The target is a VOC family protein from a Paracoccaceae bacterium.

Target sequence: MTENFKPQPGQICWNELNASDLEAAKKFYSEVMGWTSQDMPDYQYTLFLNDGVPVAGYMDIAFIADGDQIPPNWFVYLTVANMDEALAKVNSNGGAVMKEPFHVDNMGTIAIVVDAAKAVVGLVEPD

Starting minibinder: MSVEEALEETREHNKDPPGIQKAADALEEHLDTGTTEGMSEEDKEGIIIITFMVTQRIIVDSQ

The predicted pose of the binder on its target:
């Protein structure tokens, strides 16, 4: 899952579907979006591709929660230019930091926040 | 929940796939040393993928 794409601040840099029926999802997005898929079974992860370009991931809820603890959902990571400045704005604009920043080489600095509309979203400052 | 705690939960919920355990080992080493220098490309890829799992685990724990 190495990305050659360099997202700009304000863009989505990744998104993934968390769900419980991979084959249904594959069929749906193949018909609706024309996507293909590439399984990565060693990681329990699947890529969705548009014209051979990765556009989303798929993760089975069973690997991240016990049973049916969360509904199926799309989760996004948004790109910020500077994490400290972004989190200050999160706090001053009705949001909250759920997980303080941590760094992962080759991905960047990641935080998890709740926005003013109460949605959970990831923030990434790329390396 | 700390990243380290979420990583341990990820290991416990995914005991059978050897790739997940290998990726978790690589992420744990990265968290300890602060770098991925010297790791294989496979381990660097695994770190990115397992980070997605860890992130979702943190979110679930917060709800």

All structures here were computed rather than measured, and each statement about binding is a prediction drawn from a modeled interface.

## Variant 1: A23->L and E45->M

The binder's A23, in helix 2, lay against target Y43, and its E45, in helix 3, against target M40. Put simply, the swaps were predicted to make this binder stick more tightly, and the variant became the running best.

L23 stayed against target Y43, while M45 met target M1 and Y43. More nonpolar surface around that tyrosine probably helped, though neither swap can be credited alone.

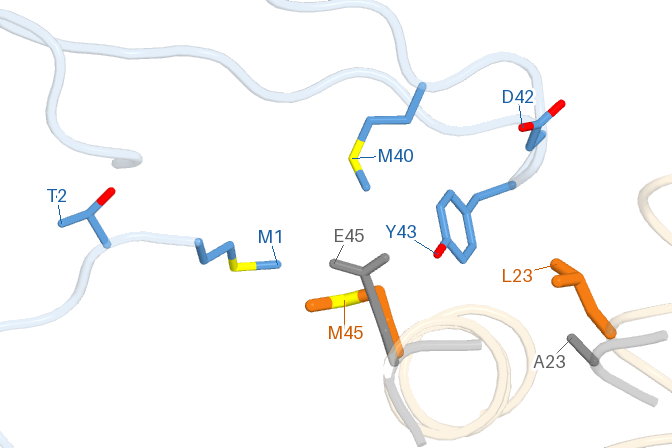
A23->L and E45->M near target M1, M40 and Y43, with old side chains gray, new ones orange and target residues blue. Throughout, dashed lines are the polar contacts of just the one model drawn; a bond that most other predictions lack is treated as absent in the text.

## Variant 2: K44->Q and M53->K

In helix 3, the binder's K44 grazed target N106, and its M53 rested on target M59 and F63. Swapped into the running best, the pair severely impaired predicted binding and was dropped.

Q44 of the binder hydrogen-bonded to target N106. K53 kept target M59 and bonded to the backbone of target Q44, but lost F63. A charge in this greasy patch was the likelier culprit.

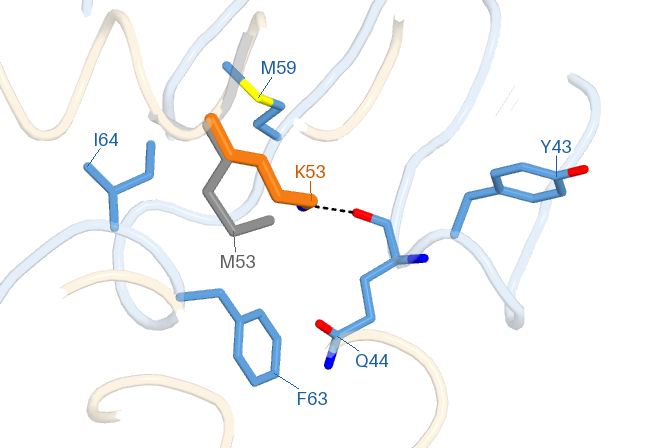
M53->K beside target Q44, M59 and F63.

## Variant 3: E9->L and F52->Y

The binder's E9, in helix 1, brushed target A65, while F52, in helix 3, nestled among target W14, Y45, Y77 and M107. Against the running best, this variant lost heavily on predicted affinity.

L9 found no lasting partner, and Y52 lost target Y45. The pocket may have had no good place for a hydroxyl, although the two swaps were not separated.

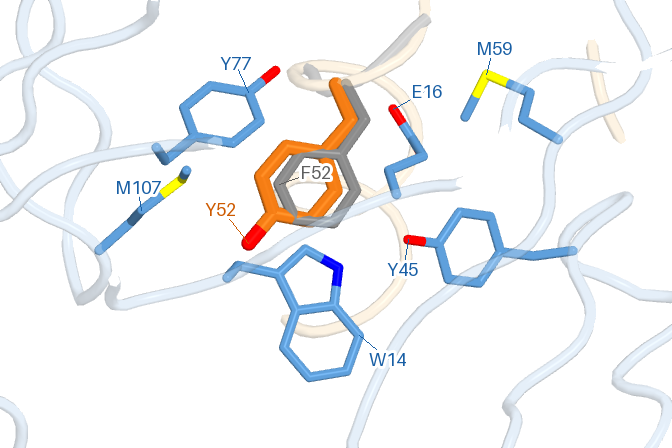
F52->Y among target W14, Y45, Y77 and M107.

## Variant 4: S62->D and Q63->G

At the binder's C-terminus, S62 touched target M98, and Q63 skimmed target M98 and V120. Put simply, these swaps made the modeled binder stick less tightly, so they were discarded.

D62 still touched target M98, while G63 made no consistent contact. A carboxylate beside nonpolar residues or a floppier helix end could each have been responsible.

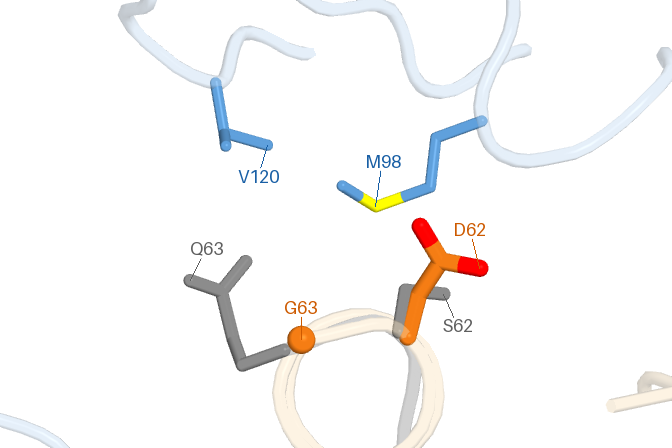
S62->D and Q63->G near target M98 and V120.

## Variant 5: M53->K

The binder's M53, lying on target M59 and F63, was now changed alone. Swapped into the running best, the lysine sharply impaired predicted binding.

The variant could not be placed reliably on the target, so there were no contacts to read. Still, this swap alone sufficed for a loss like that of variant 2, plausibly because burying a charge means stripping away its water.

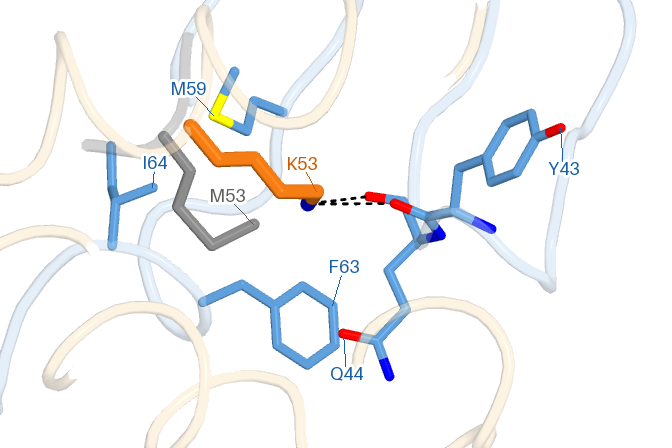
M53->K near target M59, F63 and I64.

## Variant 6: N14->Y

The binder's N14, in helix 1, touched target F63 and hydrogen-bonded to its backbone. Against the running best, the N14->Y variant lost badly on computed affinity.

Y14 kept the contact but not the bond, and the binder's H13, R57 and V60 lost contacts along target I64 to D66. The small amide probably secured this stretch in a way a bulky ring could not.

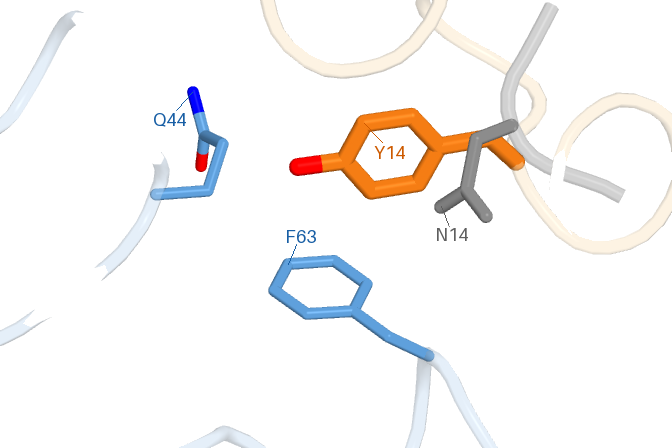
N14->Y beside target Q44 and F63.

## Variant 7: M1->K and Q56->M

The binder's M1 had only a glancing contact with target K99, while Q56, in helix 3, sat against target N18 and I64. Put simply, the pair was predicted to make this binder stick far less tightly.

K1 stayed marginal. M56 added target F75, but the salt bridge from binder R57 to target D66 vanished. Glutamine, which had hydrogen-bonded to target E16 and N18 in the starting design, may better suit this partly polar spot.

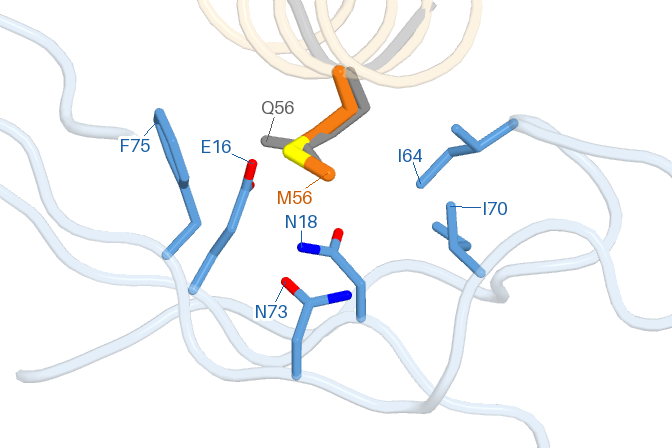
Q56->M among target E16, N18, I64 and F75.

## Variant 8: E42->P and I59->L

Early in helix 3, the backbone of binder E42 hydrogen-bonded to target Y43. Near the far end, I59 fitted against target F75, M98, I112 and V120. Swapped into the running best, these changes greatly impaired modeled binding.

No trustworthy placement emerged. Proline lacks a backbone amide hydrogen, and leucine branches differently from isoleucine, so either could have spoiled the fit.

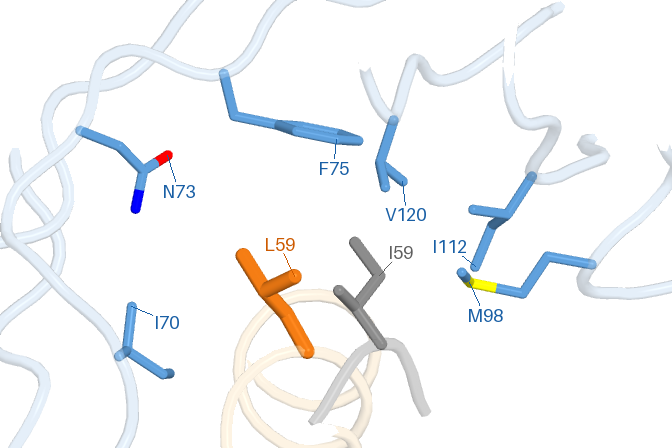
I59->L, laid onto the earlier design's pose, near target F75, M98, I112 and V120.

## Variant 9: H13->Y and T35->N

The binder's H13, in helix 1, bonded to the backbone of target A62 and lay along F63, I64 and A65. Its loop residue T35 grazed target D105. Against the running best, this variant lost by a wide margin on predicted affinity.

Y13 traded the A62 bond for bonds to target D66, and N35 bonded through its backbone to target D105. However, binder H30 and T36 each lost a bond to D105, so the new bonds may have come at the expense of better ones.

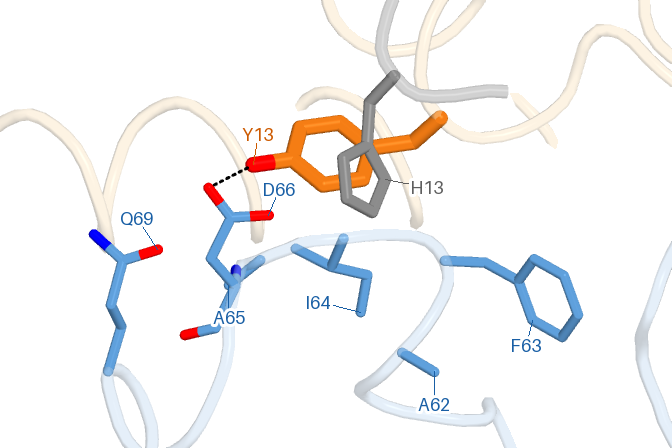
H13->Y along target A62 to D66.

## Variant 10: F52->V

The binder's F52 filled the pocket lined by target W14, Y45, Y77 and M107. Put simply, F52->V was expected to make this binder stick much less tightly.

V52 reached only target E16 and Y77, and the binder's hold on target V104 and D105 loosened too. Valine was probably too small. Together with variant 3, this suggested that the pocket favors a large, wholly nonpolar ring.

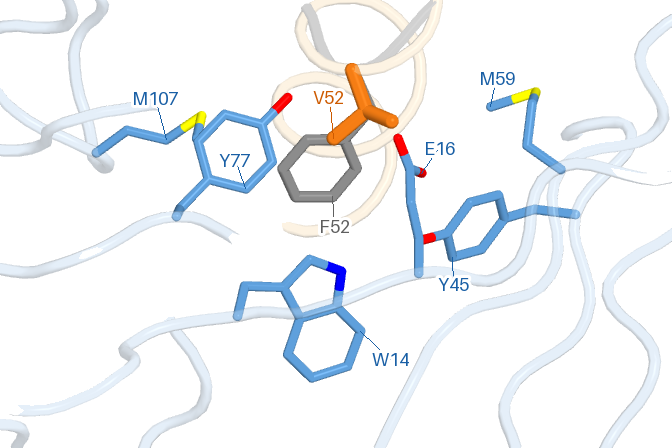
F52->V among target W14, E16, Y45, Y77 and M107.

## Variant 11: P17->E

The binder's P17, in the loop between helices 1 and 2, just reached target F63. Swapped into the running best, the P17->E change boosted predicted binding and was carried forward.

E17 lay against target F63 and hydrogen-bonded to target Q44, while binder R57 gained a bond to the backbone of target A65. The longer side chain apparently offered both a carbon stem for the ring and a polar tip for the amide.

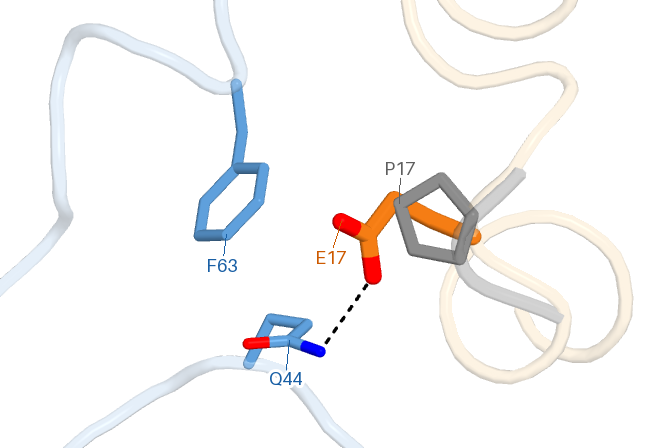
P17->E beside target Q44 and F63.

## Variant 12: M53->R and I59->V

The binder's M53 covered target M59 and F63, and its I59 met target F75, M98, I112 and V120. Against the running best, this variant lost heavily on modeled affinity.

Its position on the target was too uncertain to interpret. Arginine presumably shared lysine's difficulty at 53, and valine may have left a gap at 59, but their effects could not be told apart.

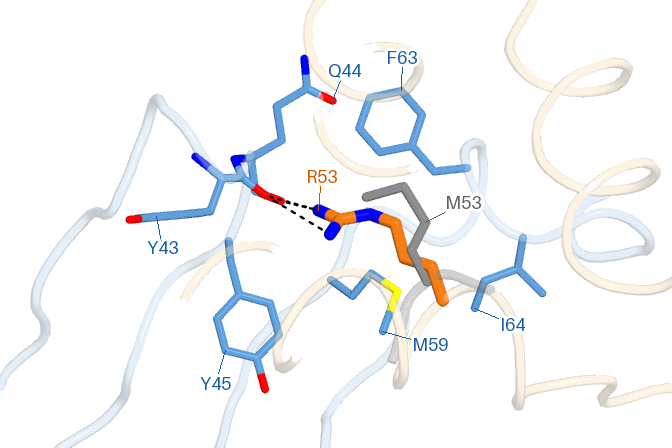
M53->R near target Y43, M59 and F63.

## Variant 13: M53->K

With E17 now in the binder, the M53 that contacted target M59 and F63 was again replaced alone. Put simply, M53->K was predicted to make this binder stick far less tightly.

K53 bonded to the backbones of target Y43 and Q44 but lost F63, and binder R57 let go of target A65 and D66. New hydrogen bonds seemingly could not repay the lost hydrophobic packing.

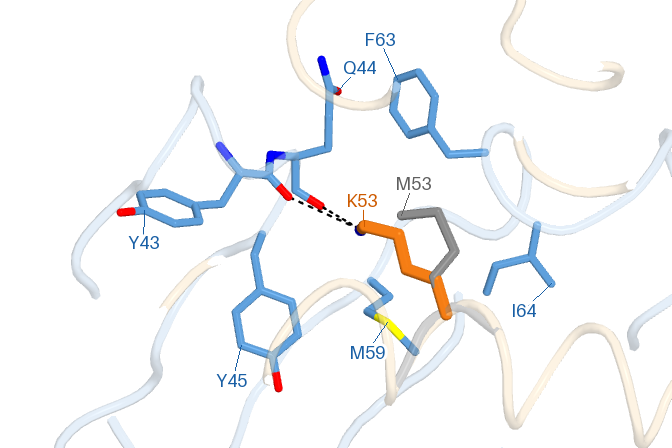
M53->K near target Y43, Q44, M59 and F63.

## Variant 14: H30->Y and R57->K

The binder's H30, in helix 2, bonded to the backbones of target H103 and D105 and touched V104 and D105. Its R57, in helix 3, touched target A65, bonded to that backbone and formed a salt bridge with D66. Swapped into the running best, the pair boosted computed binding, and both were kept.

Y30 preserved histidine's contacts, added bonds to the side chains of target H103 and D105, and leaned on H103. K57 kept the salt bridge but not the backbone bond. Tyrosine's longer reach was the likelier source of the gain, though it was not tested alone.

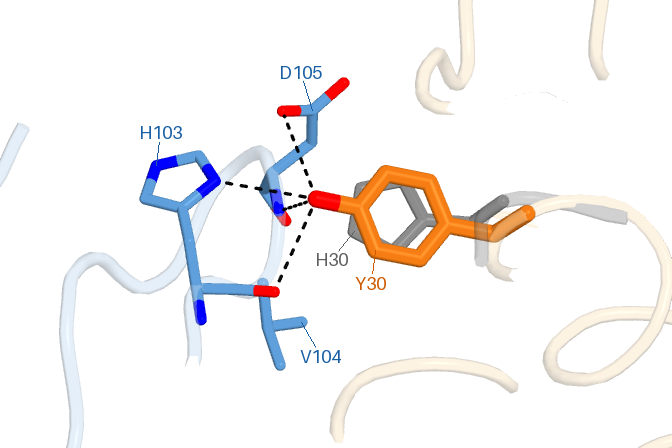
H30->Y against target H103, V104 and D105.

## Variant 15: V3->A and K57->E

The binder's V3, in helix 1, touched target F102, while K57 touched target A65 and paired with D66. Against the running best, this variant lost badly on predicted affinity.

A3 no longer reached target F102. E57 bonded to the backbone of target A65, but the salt bridge was gone. Both the lost nonpolar contact and an acid near D66 could have hurt.

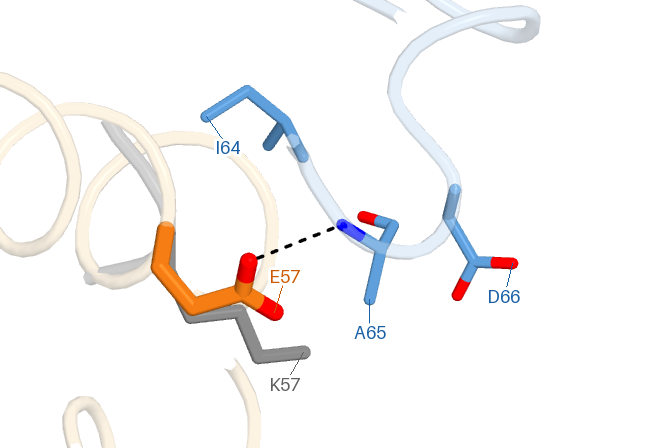
K57->E near target I64, A65 and D66.

## Variant 16: Y30->E

The binder's Y30 lay along target H103 to D105, hydrogen-bonding to both ends of that stretch. Put simply, Y30->E made the modeled binder stick much less tightly.

E30 retained only a contact with target D105 and none of the bonds. Glutamate lacks the ring, cannot normally donate a hydrogen bond, and was probably repelled by the aspartate.

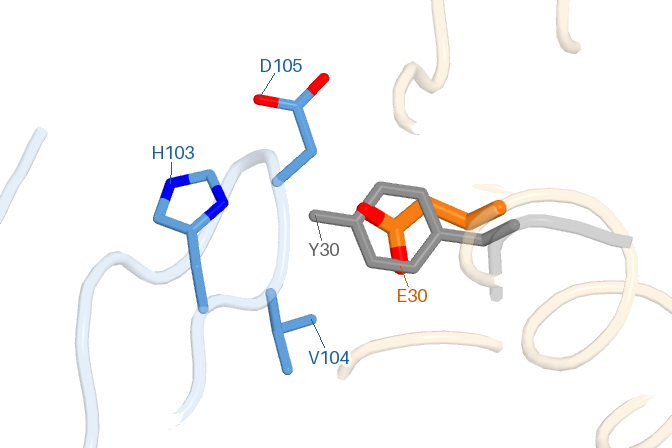
Y30->E beside target H103, V104 and D105.

## Variant 17: E9->K and Y30->I

The binder's E9 sat near the like-charged target D66, and its Y30 held target H103 to D105. Swapped into the running best, these changes severely impaired predicted binding.

K9 merely brushed target A65, forming no salt bridge, and I30 had no stable contact. Losing the ring and its bonds probably outweighed any relief from repulsion, consistent with variant 16.

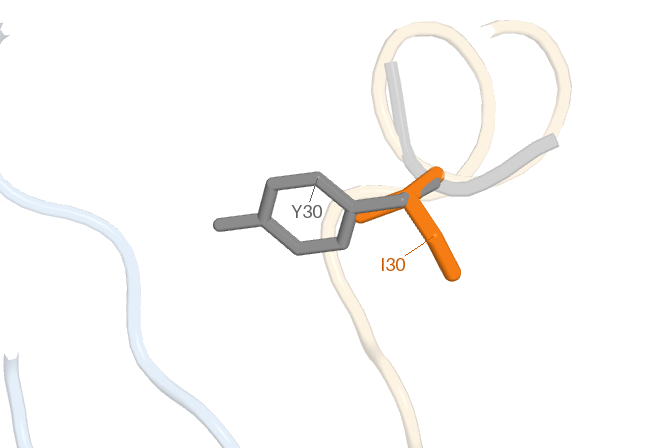
Y30->I, with the old binder laid onto the new pose and no target residue close enough to draw.

## Variant 18: M45->R

The binder's M45 rested against target M40 and Y43. Against the running best, the M45->R variant lost by a wide margin on expected affinity.

No dependable pose was found, so contacts could not explain the loss. A bulky charged group may have suited this patch poorly, as methionine was favored over both charged residues seen here.

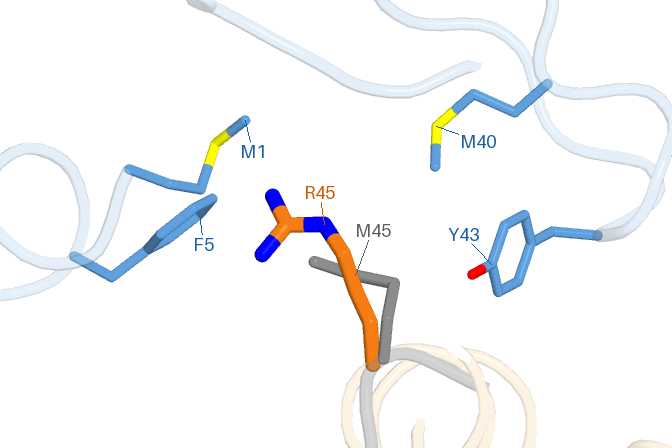
M45->R, laid onto the earlier design's pose, near target M1, F5, M40 and Y43.

## What the target favors

The best design overall was variant 14, which carried P17->E, A23->L, H30->Y, E45->M and R57->K. It had a confidently modeled interface and was predicted to bind far better than the start.

Final sequence: MSVEEALEETREHNKDEPGIQKLADALEEYLDTGTTEGMSEEDKMGIIIITFMVTQKIIVDSQ

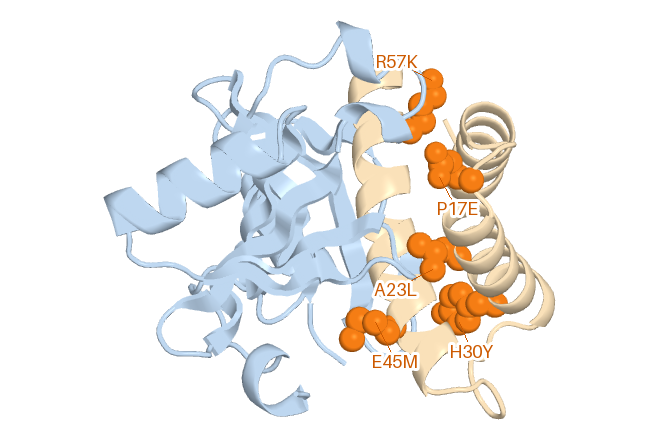
The final complex, with the target pale blue, the binder pale orange and side chains that differ from the start as orange spheres.

The predictions favored a largely nonpolar face on binder helix 3: phenylalanine at 52 for the pocket around target W14 and Y77, methionine at 53 for target M59 and F63, and methionine at 45, with leucine at 23 from helix 2, around target Y43. Binder I59 and Q56 also seemed worth keeping, though they were changed only in pairs.

Around that core, the models favored well-placed polar groups on the binder: tyrosine at 30 for target H103 to D105, asparagine at 14 for the backbone of target F63, glutamate at 17 for target Q44, and a positive charge at 57 for target D66.

The predictions argued against positive charges at binder positions 45 and 53, shrinking F52, enlarging N14, removing the ring at 30, and placing acids opposite target D66 or D105. New hydrogen bonds did not rescue variants that gave up established packing or bonds.